# A minibinder on the helical face of a phage CII family protein

The surface covered by the binder was a largely helical patch of a phage regulatory CII family protein from Mailhella. Along one stretch, aspartates, a histidine and a glutamine were interspersed with nonpolar side chains. Another offered tyrosines, a proline, a methionine and an arginine. The binder was a helical miniprotein of 83 residues. All structures and binding effects described here were predicted by computation, and none was measured.

Target sequence: MKRRTEAMLFHDFSMLVQDVVVSAPCGVQMLARRVGKTYPTLMREVNPYDKGAKLGADTLLNIMLVSRDVRPLEYMAQLMGLRLERMPGKEEGE

Starting binder: DIAREIVREADYIARKFGLSEVQKELFESYLRKALRLLRSGRADPEEVRRIARKLQKALEMPEEKAREVAEEFEALVRALQQQ

A model of the two together, with the target as the first chain:
Amino acid sequence: MKRRTEAMLFHDFSMLVQDVVVSAPCGVQMLARRVGKTYPTLMREVNPYDKGAKLGADTLLNIMLVSRDVRPLEYMAQLMGLRLERMPGKEEGE
Amino acid sequence: DIAREIVREADYIARKFGLSEVQKELFESYLRKALRLLRSGRADPEEVRRIARKLQKALEMPEEKAREVAEEFEALVRALQQQ
């Protein structure tokens, strides 16, 4: 297992979240509105190279709920040595 | 070297198309991602086109102008890959 610094792990996580946001089926502008952010604000918060903006846990949750893309959750699980399992009988989305 | 060239080319594109700071940062971030994938052997030209389409849709600007930026993105990726 390769050792990585906390800064490297956060950078990789931010790049993943950025890709989730950019790939959202509803489009980035609509996603921003649905998570309660302006386009510039959201894009700064998910930019791994931005020095000041921080992504809140509530915004991250909403990003996953709105986009229906759980890759950020999968990444966190993998770092903790876990894997995700779909609950029995639960359908993706409605 | 390559890092400096990425910054210089992103600055050029930003001036050419009037990109906001956020749009330039997005362009640069995706440029770094594409080049990393290509140099690692993880992506081919089709993946670069897919990335460019995502960038086009993510830019907050008129669709025609966003398409031109995405075309410049693809051309730049190919030019930098050849170094």

The binder initially made most of its contacts through helix 2, with further contributions from helix 3 and the following loop. Each mutant was made from, and compared with, the best design so far, called the reference. Both chains had a valine at position 22.

## 1. Ala58→Ile

Binder Ala58, in helix 3, lay against target Val22 and made a backbone hydrogen bond to target Tyr39. With isoleucine there, the mutant ranked lower than the starting design, which remained the reference. No reliable binding pose emerged, possibly because the branched side chain needed more room than this close approach allowed.

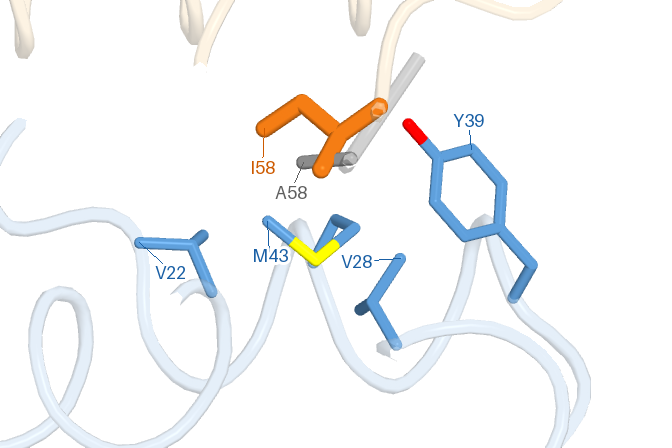
Ala58→Ile, with the old side chain in gray, the new one in orange, and target Val22, Val28, Tyr39 and Met43 in blue. Only one of the repeated predictions is pictured each time, with dashes for its possible hydrogen bonds; the text goes by what most predictions agree on, which may be fewer bonds.

## 2. Gln23→Trp, Tyr30→His and Ala58→Asn

Binder Gln23 grazed target Tyr39, Tyr30 rested on target Gln18 and Val22, and Ala58 met target Val22 and Tyr39. The triple mutant ranked lower and was dropped. It could not be placed on the target with confidence. Enlarging residue 58 may again have caused crowding, but the other mutations could also have been responsible.

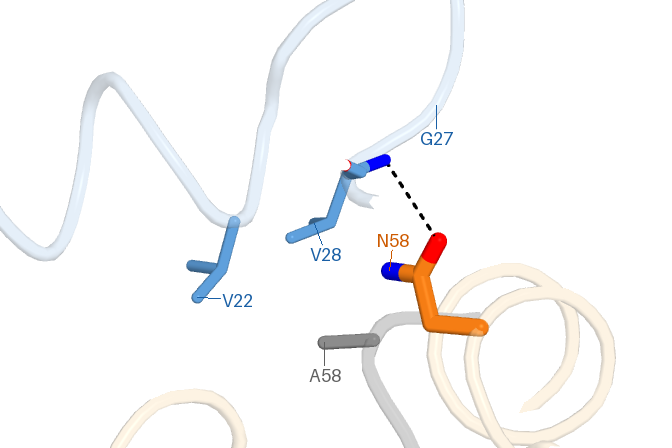
Ala58→Asn beside target Val22, Gly27 and Val28.

## 3. Arg36→Glu

Arg36, in binder helix 2, made only glancing contact with target Met15. Reversing its charge gave a mutant that ranked far higher and became the reference.

Glu36 formed hydrogen bonds to target His11 and Tyr49. Elsewhere, binder Arg42 gained a salt bridge to target Asp12, while binder Lys33 exchanged its salt bridge to target Asp19 for a hydrogen bond to Gln18 and a backbone hydrogen bond to Tyr49. A carboxylate is a good acceptor for histidine and tyrosine donors, and this network apparently outweighed the cost of placing Glu36 near the negative charge of target Asp12.

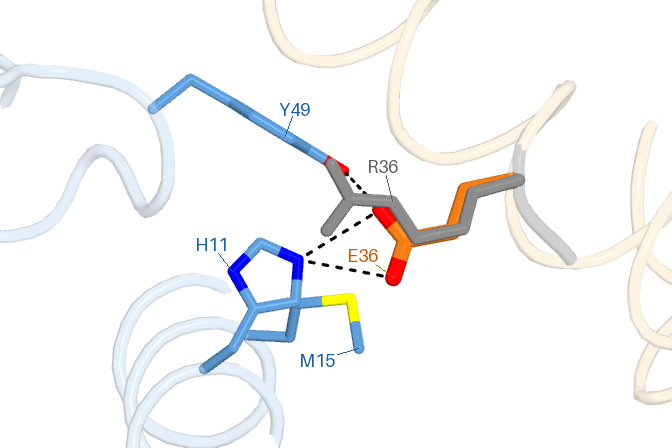
Arg36→Glu with target His11, Met15 and Tyr49, the old binder laid onto the new pose.

## 4. Val22→Ala, Lys54→Ala and Ala58→Ile

Binder Val22 sat against target Tyr39 and Pro40, Lys54 formed a salt bridge with target Asp19, and Ala58 still met target Val22 and Tyr39. This combination ranked far lower than the reference and yielded no dependable pose. Reduced nonpolar contact, a missing charge pair and crowding at position 58 were all plausible causes that could not be separated here.

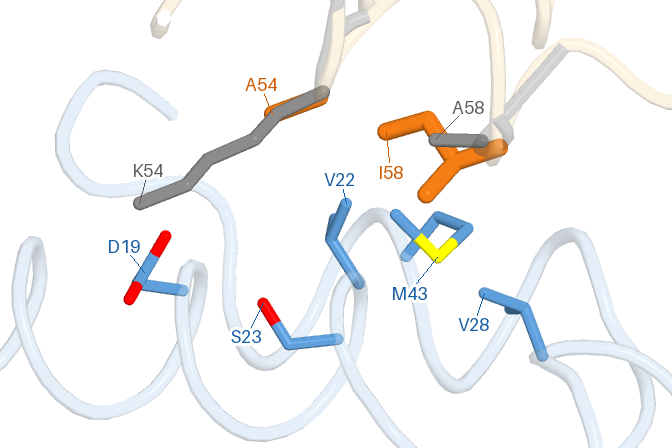
Ala58→Ile and Lys54→Ala laid onto the earlier design's pose, with target Asp19, Val22, Ser23, Val28 and Met43.

## 5. Lys33→Leu

Binder Lys33 lay along target Met15, with a hydrogen bond to target Gln18 and a backbone hydrogen bond to target Tyr49. The leucine mutant ranked far lower and was discarded. Leu33 kept only the Met15 contact, and binder Glu36 lost its bond to target His11. Leucine seemed able to stand in for the hydrocarbon stem of lysine, but not for its polar tip.

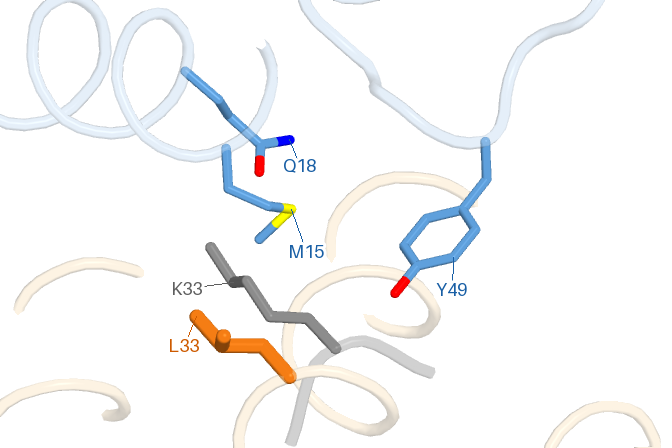
Lys33→Leu among target Met15, Gln18 and Tyr49.

## 6. Arg32→Leu, Lys57→Arg and Ala58→Gly

Binder Arg32 leaned on target Tyr49, Lys57 only brushed target Val22 and Ser23, and Ala58 contacted target Val22 and Tyr39. The mutant ranked higher, and all three mutations passed into the reference.

Leu32 retained the Tyr49 contact. Arg57 settled against target Ser23 and hydrogen-bonded to the backbone of target Val22, Ser23 and Ala24, a role suited to its broad guanidinium group. Gly58 gave up the valine contact but kept the backbone bond to Tyr39. Target Asp19 also gained a hydrogen bond from binder Tyr30 and a salt bridge from binder Lys33. The arginine offered the most visible explanation, although no mutation was tested alone.

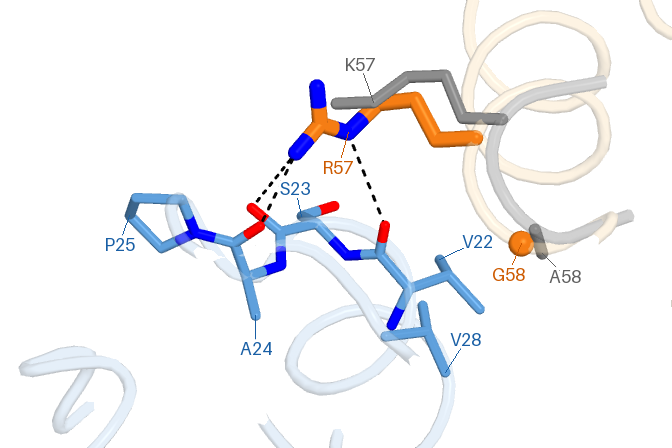
Lys57→Arg and Ala58→Gly with target Val22, Ser23, Ala24, Pro25 and Val28.

## 7. Tyr30→Phe

Binder Tyr30 now rested on target Gln18 and hydrogen-bonded to target Asp19. Without the hydroxyl, the design ranked higher and became the reference. Phe30 touched both Gln18 and Val22 of the target, and binder Val22 gained contact with target Arg44. Nonpolar packing probably mattered more here than the lost bond, since an interfacial hydroxyl must repay the cost of leaving water.

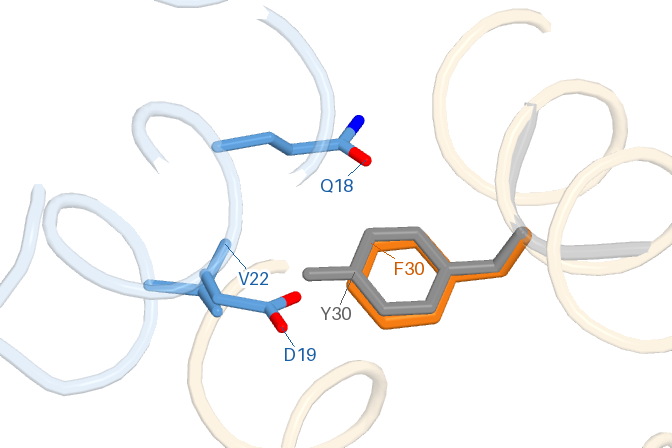
Tyr30→Phe next to target Gln18, Asp19 and Val22.

## 8. Val22→Phe

Binder Val22 was nestled among target Tyr39, Pro40 and Arg44. Phenylalanine at this position ranked far lower, so valine was retained. The ring touched only Pro40. Although binder Glu60 gained a bond to the backbone of target Val28, binder Ser29 lost contact with target Tyr49, and binder Arg57 lost its bond to target Val22. The ring was probably too large for the site and shifted the binder.

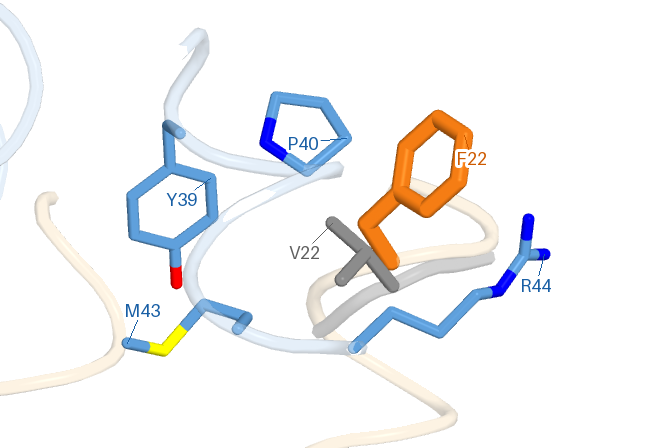
Binder Val22→Phe with target Tyr39, Pro40, Met43 and Arg44.

## 9. Val22→Ala, Lys33→Gln and Gln82→Arg

Binder Val22 touched target Tyr39, Pro40 and Arg44, while Lys33 engaged target Met15, Gln18, Asp19 and Tyr49. Gln82, in binder helix 4, had no persistent partner. Together the mutations ranked far lower than the reference.

Ala22 no longer reached Arg44, Gln33 lacked the salt bridge to Asp19, and Arg82 made no lasting contact. Salt bridges from binder Glu25 to target Arg44 and from binder Arg42 to target Asp12 also disappeared. Losses in both packing and charge pairing may have contributed.

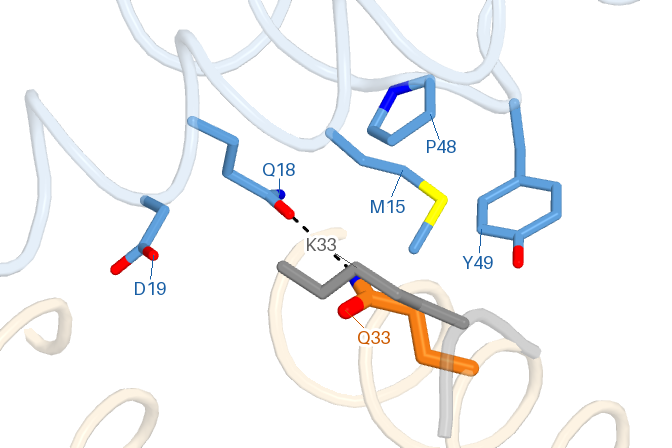
Lys33→Gln with target Met15, Gln18, Asp19, Pro48 and Tyr49.

## 10. Lys33→Gln

Here binder Lys33, the partner of target Met15, Gln18, Asp19 and Tyr49, was changed alone. The mutant ranked lower and was not kept. Gln33 touched Met15 and Tyr49 and bonded to Gln18, but the Asp19 salt bridge was absent, as was that between binder Arg42 and target Asp12. A neutral amide appeared to replace lysine only in part. The steeper fall of mutant 9 suggested an added cost from its other mutations, more likely the interfacial Val22→Ala.

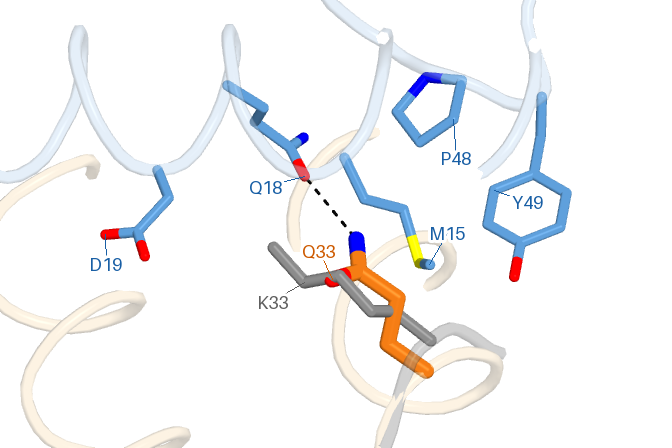
Lys33→Gln beside target Met15, Gln18, Asp19, Pro48 and Tyr49.

## 11. Glu5→Gln

Glu5, in binder helix 1, had no regular contact with the target. Its neutral counterpart ranked about level with the reference, which stayed in place. Gln5 likewise found no partner, and binder Arg57 lost its bond to the backbone of target Ser23 without evident cost.

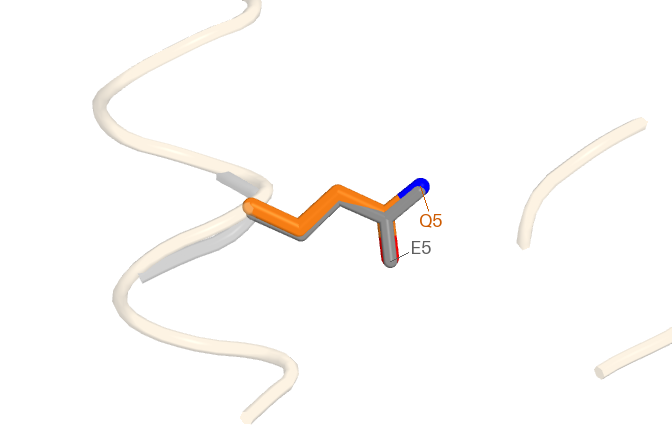
Glu5→Gln, with no target residue close enough to be drawn.

## 12. Lys33→Gln, Leu35→Met and Gln81→Ala

Of these binder residues, only Lys33 consistently touched the target, at Met15, Gln18, Asp19 and Tyr49. The mutant ranked lower and was set aside. Met35 and Ala81 stayed out of the interface, and the salt bridges to target Asp19 and Asp12 were again lost. The resemblance to mutant 10 suggested that Lys33→Gln was enough to explain the result.

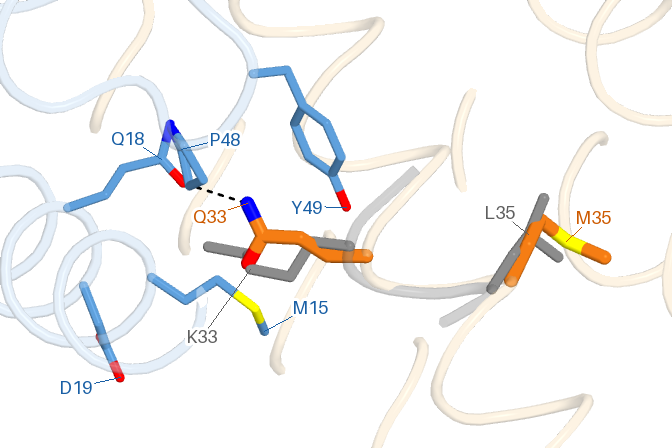
Lys33→Gln and Leu35→Met with target Met15, Gln18, Asp19, Pro48 and Tyr49.

## 13. Phe73→Tyr

Phe73, in binder helix 4, lay outside the interface. Adding a hydroxyl lowered the ranking, and phenylalanine was kept. Tyr73 made no stable target contact either, yet binder Phe30 parted from target Gln18, and binder Lys33 from target Asp19. A disturbance of the binder's own packing was possible, but the contacts did not establish a cause.

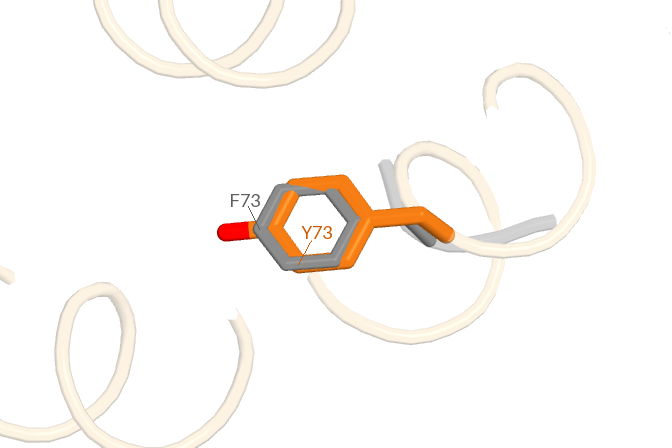
Phe73→Tyr, with no target residue near enough to appear.

## 14. Glu9→Arg

Glu9, in binder helix 1, had no lasting target partner. Charge reversal left the ranking essentially unchanged, and the mutation was not adopted. Arg9 did not engage the target. The salt bridge between binder Lys33 and target Asp19 disappeared, suggesting that this pair alone did not account for the value of the lysine.

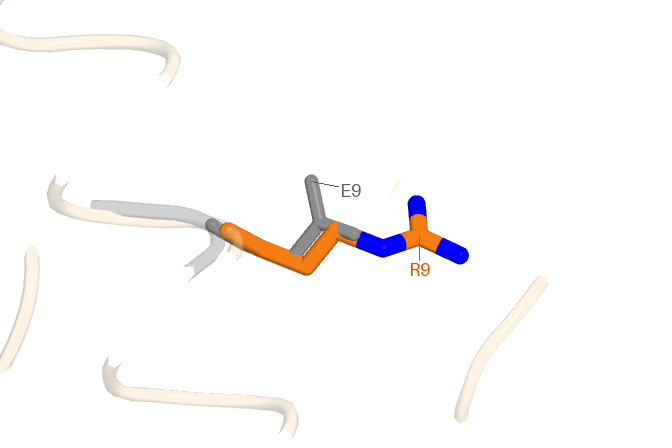
Glu9→Arg, with no target residue within drawing range.

## 15. Arg42→Gly

Binder Arg42 reached from a loop to form a salt bridge with target Asp12. The glycine mutant ranked lower than the reference. Gly42 had no sustained contact, and binder Lys33 also lost its pairing with target Asp19. Removing a positive charge beside this acidic stretch was the likely cause, perhaps compounded by a more flexible loop.

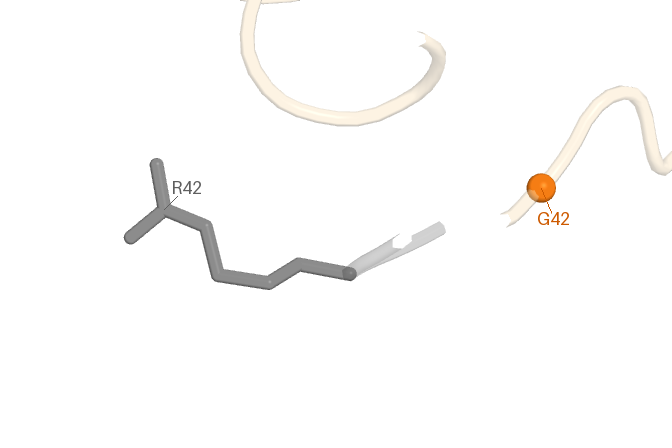
Arg42→Gly, with the old binder laid onto the new pose and no target residue close enough to be drawn.

## 16. Arg42→Asn

The same binder arginine, paired with target Asp12, was replaced by a shorter, neutral amide. This mutant also ranked lower, leaving the reference as it was. Asn42 found no steady partner, and binder Lys33 again separated from target Asp19. The similar outcomes for glycine and asparagine pointed to lost charge and reach more than to flexibility.

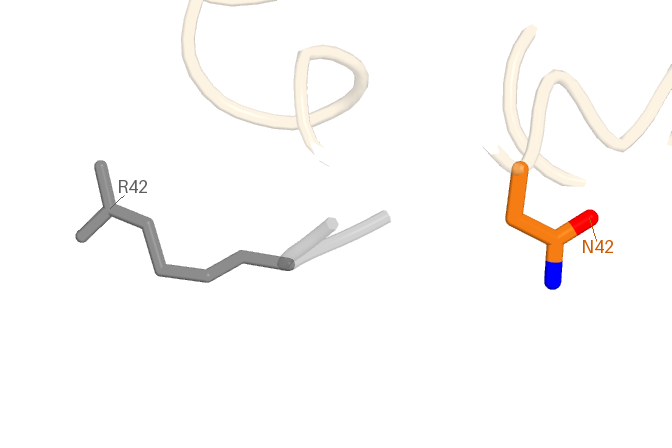
Arg42→Asn, with the old binder laid onto the new pose and no target residue near enough to appear.

## 17. Val22→Trp, Arg42→Tyr and Leu59→Val

Binder Val22 contacted target Tyr39, Pro40 and Arg44, Arg42 paired with target Asp12, and Leu59 skimmed target Tyr39. The resulting design ranked far lower and was not retained. Its placement on the target was uncertain. Excess bulk at position 22 and lost charge at position 42 would both fit the earlier single mutants, although the share of each mutation was unknown.

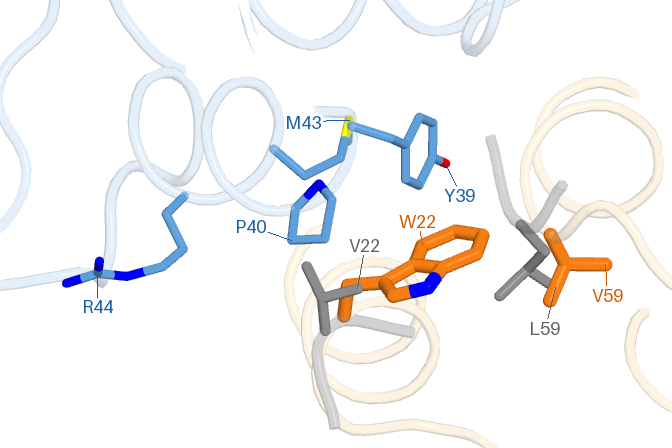
Binder Val22→Trp and Leu59→Val with target Tyr39, Pro40, Met43 and Arg44.

## The final design and the preferences of the target

The best design overall was mutant 7, which carried Tyr30→Phe, Arg32→Leu, Arg36→Glu, Lys57→Arg and Ala58→Gly. It ranked far higher than the starting binder, and its interface was predicted with confidence.

Final binder: DIAREIVREADYIARKFGLSEVQKELFESFLLKALELLRSGRADPEEVRRIARKLQRGLEMPEEKAREVAEEFEALVRALQQQ

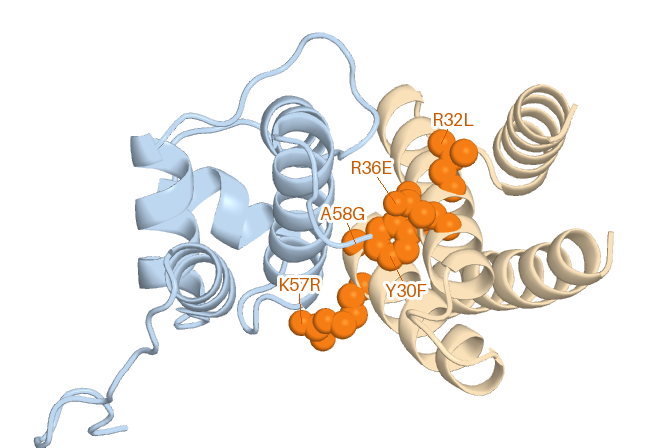
The whole final complex, with the target in pale blue, the binder in pale orange and the side chains that differ from the start as orange spheres.

The predictions favored a polar network built on binder positions 33, 36 and 42. Glutamate at 36, bonded to target His11 and Tyr49, gave the largest gain. Lysine at 33 combined a nonpolar stem on target Met15 with a charged tip near Gln18 and Asp19, and arginine at 42 supplied the length and charge to reach target Asp12. Binder Lys54 and Glu25 added salt bridges to target Asp19 and Arg44, respectively, although neither was tested alone.

For nonpolar contacts, the predictions favored a compact valine at binder position 22, against target Tyr39, Pro40 and Arg44, and phenylalanine over tyrosine at position 30. Leucine at 32 on target Tyr49, arginine at 57 along the target backbone and glycine at 58 were favored as a set.

The changes to avoid, as modelled, were bulky side chains at binder positions 22 and 58, neutral replacements at 33 and 42, and tyrosine at 73. Altering the charge at positions 5 and 9, outside the interface, made little predicted difference.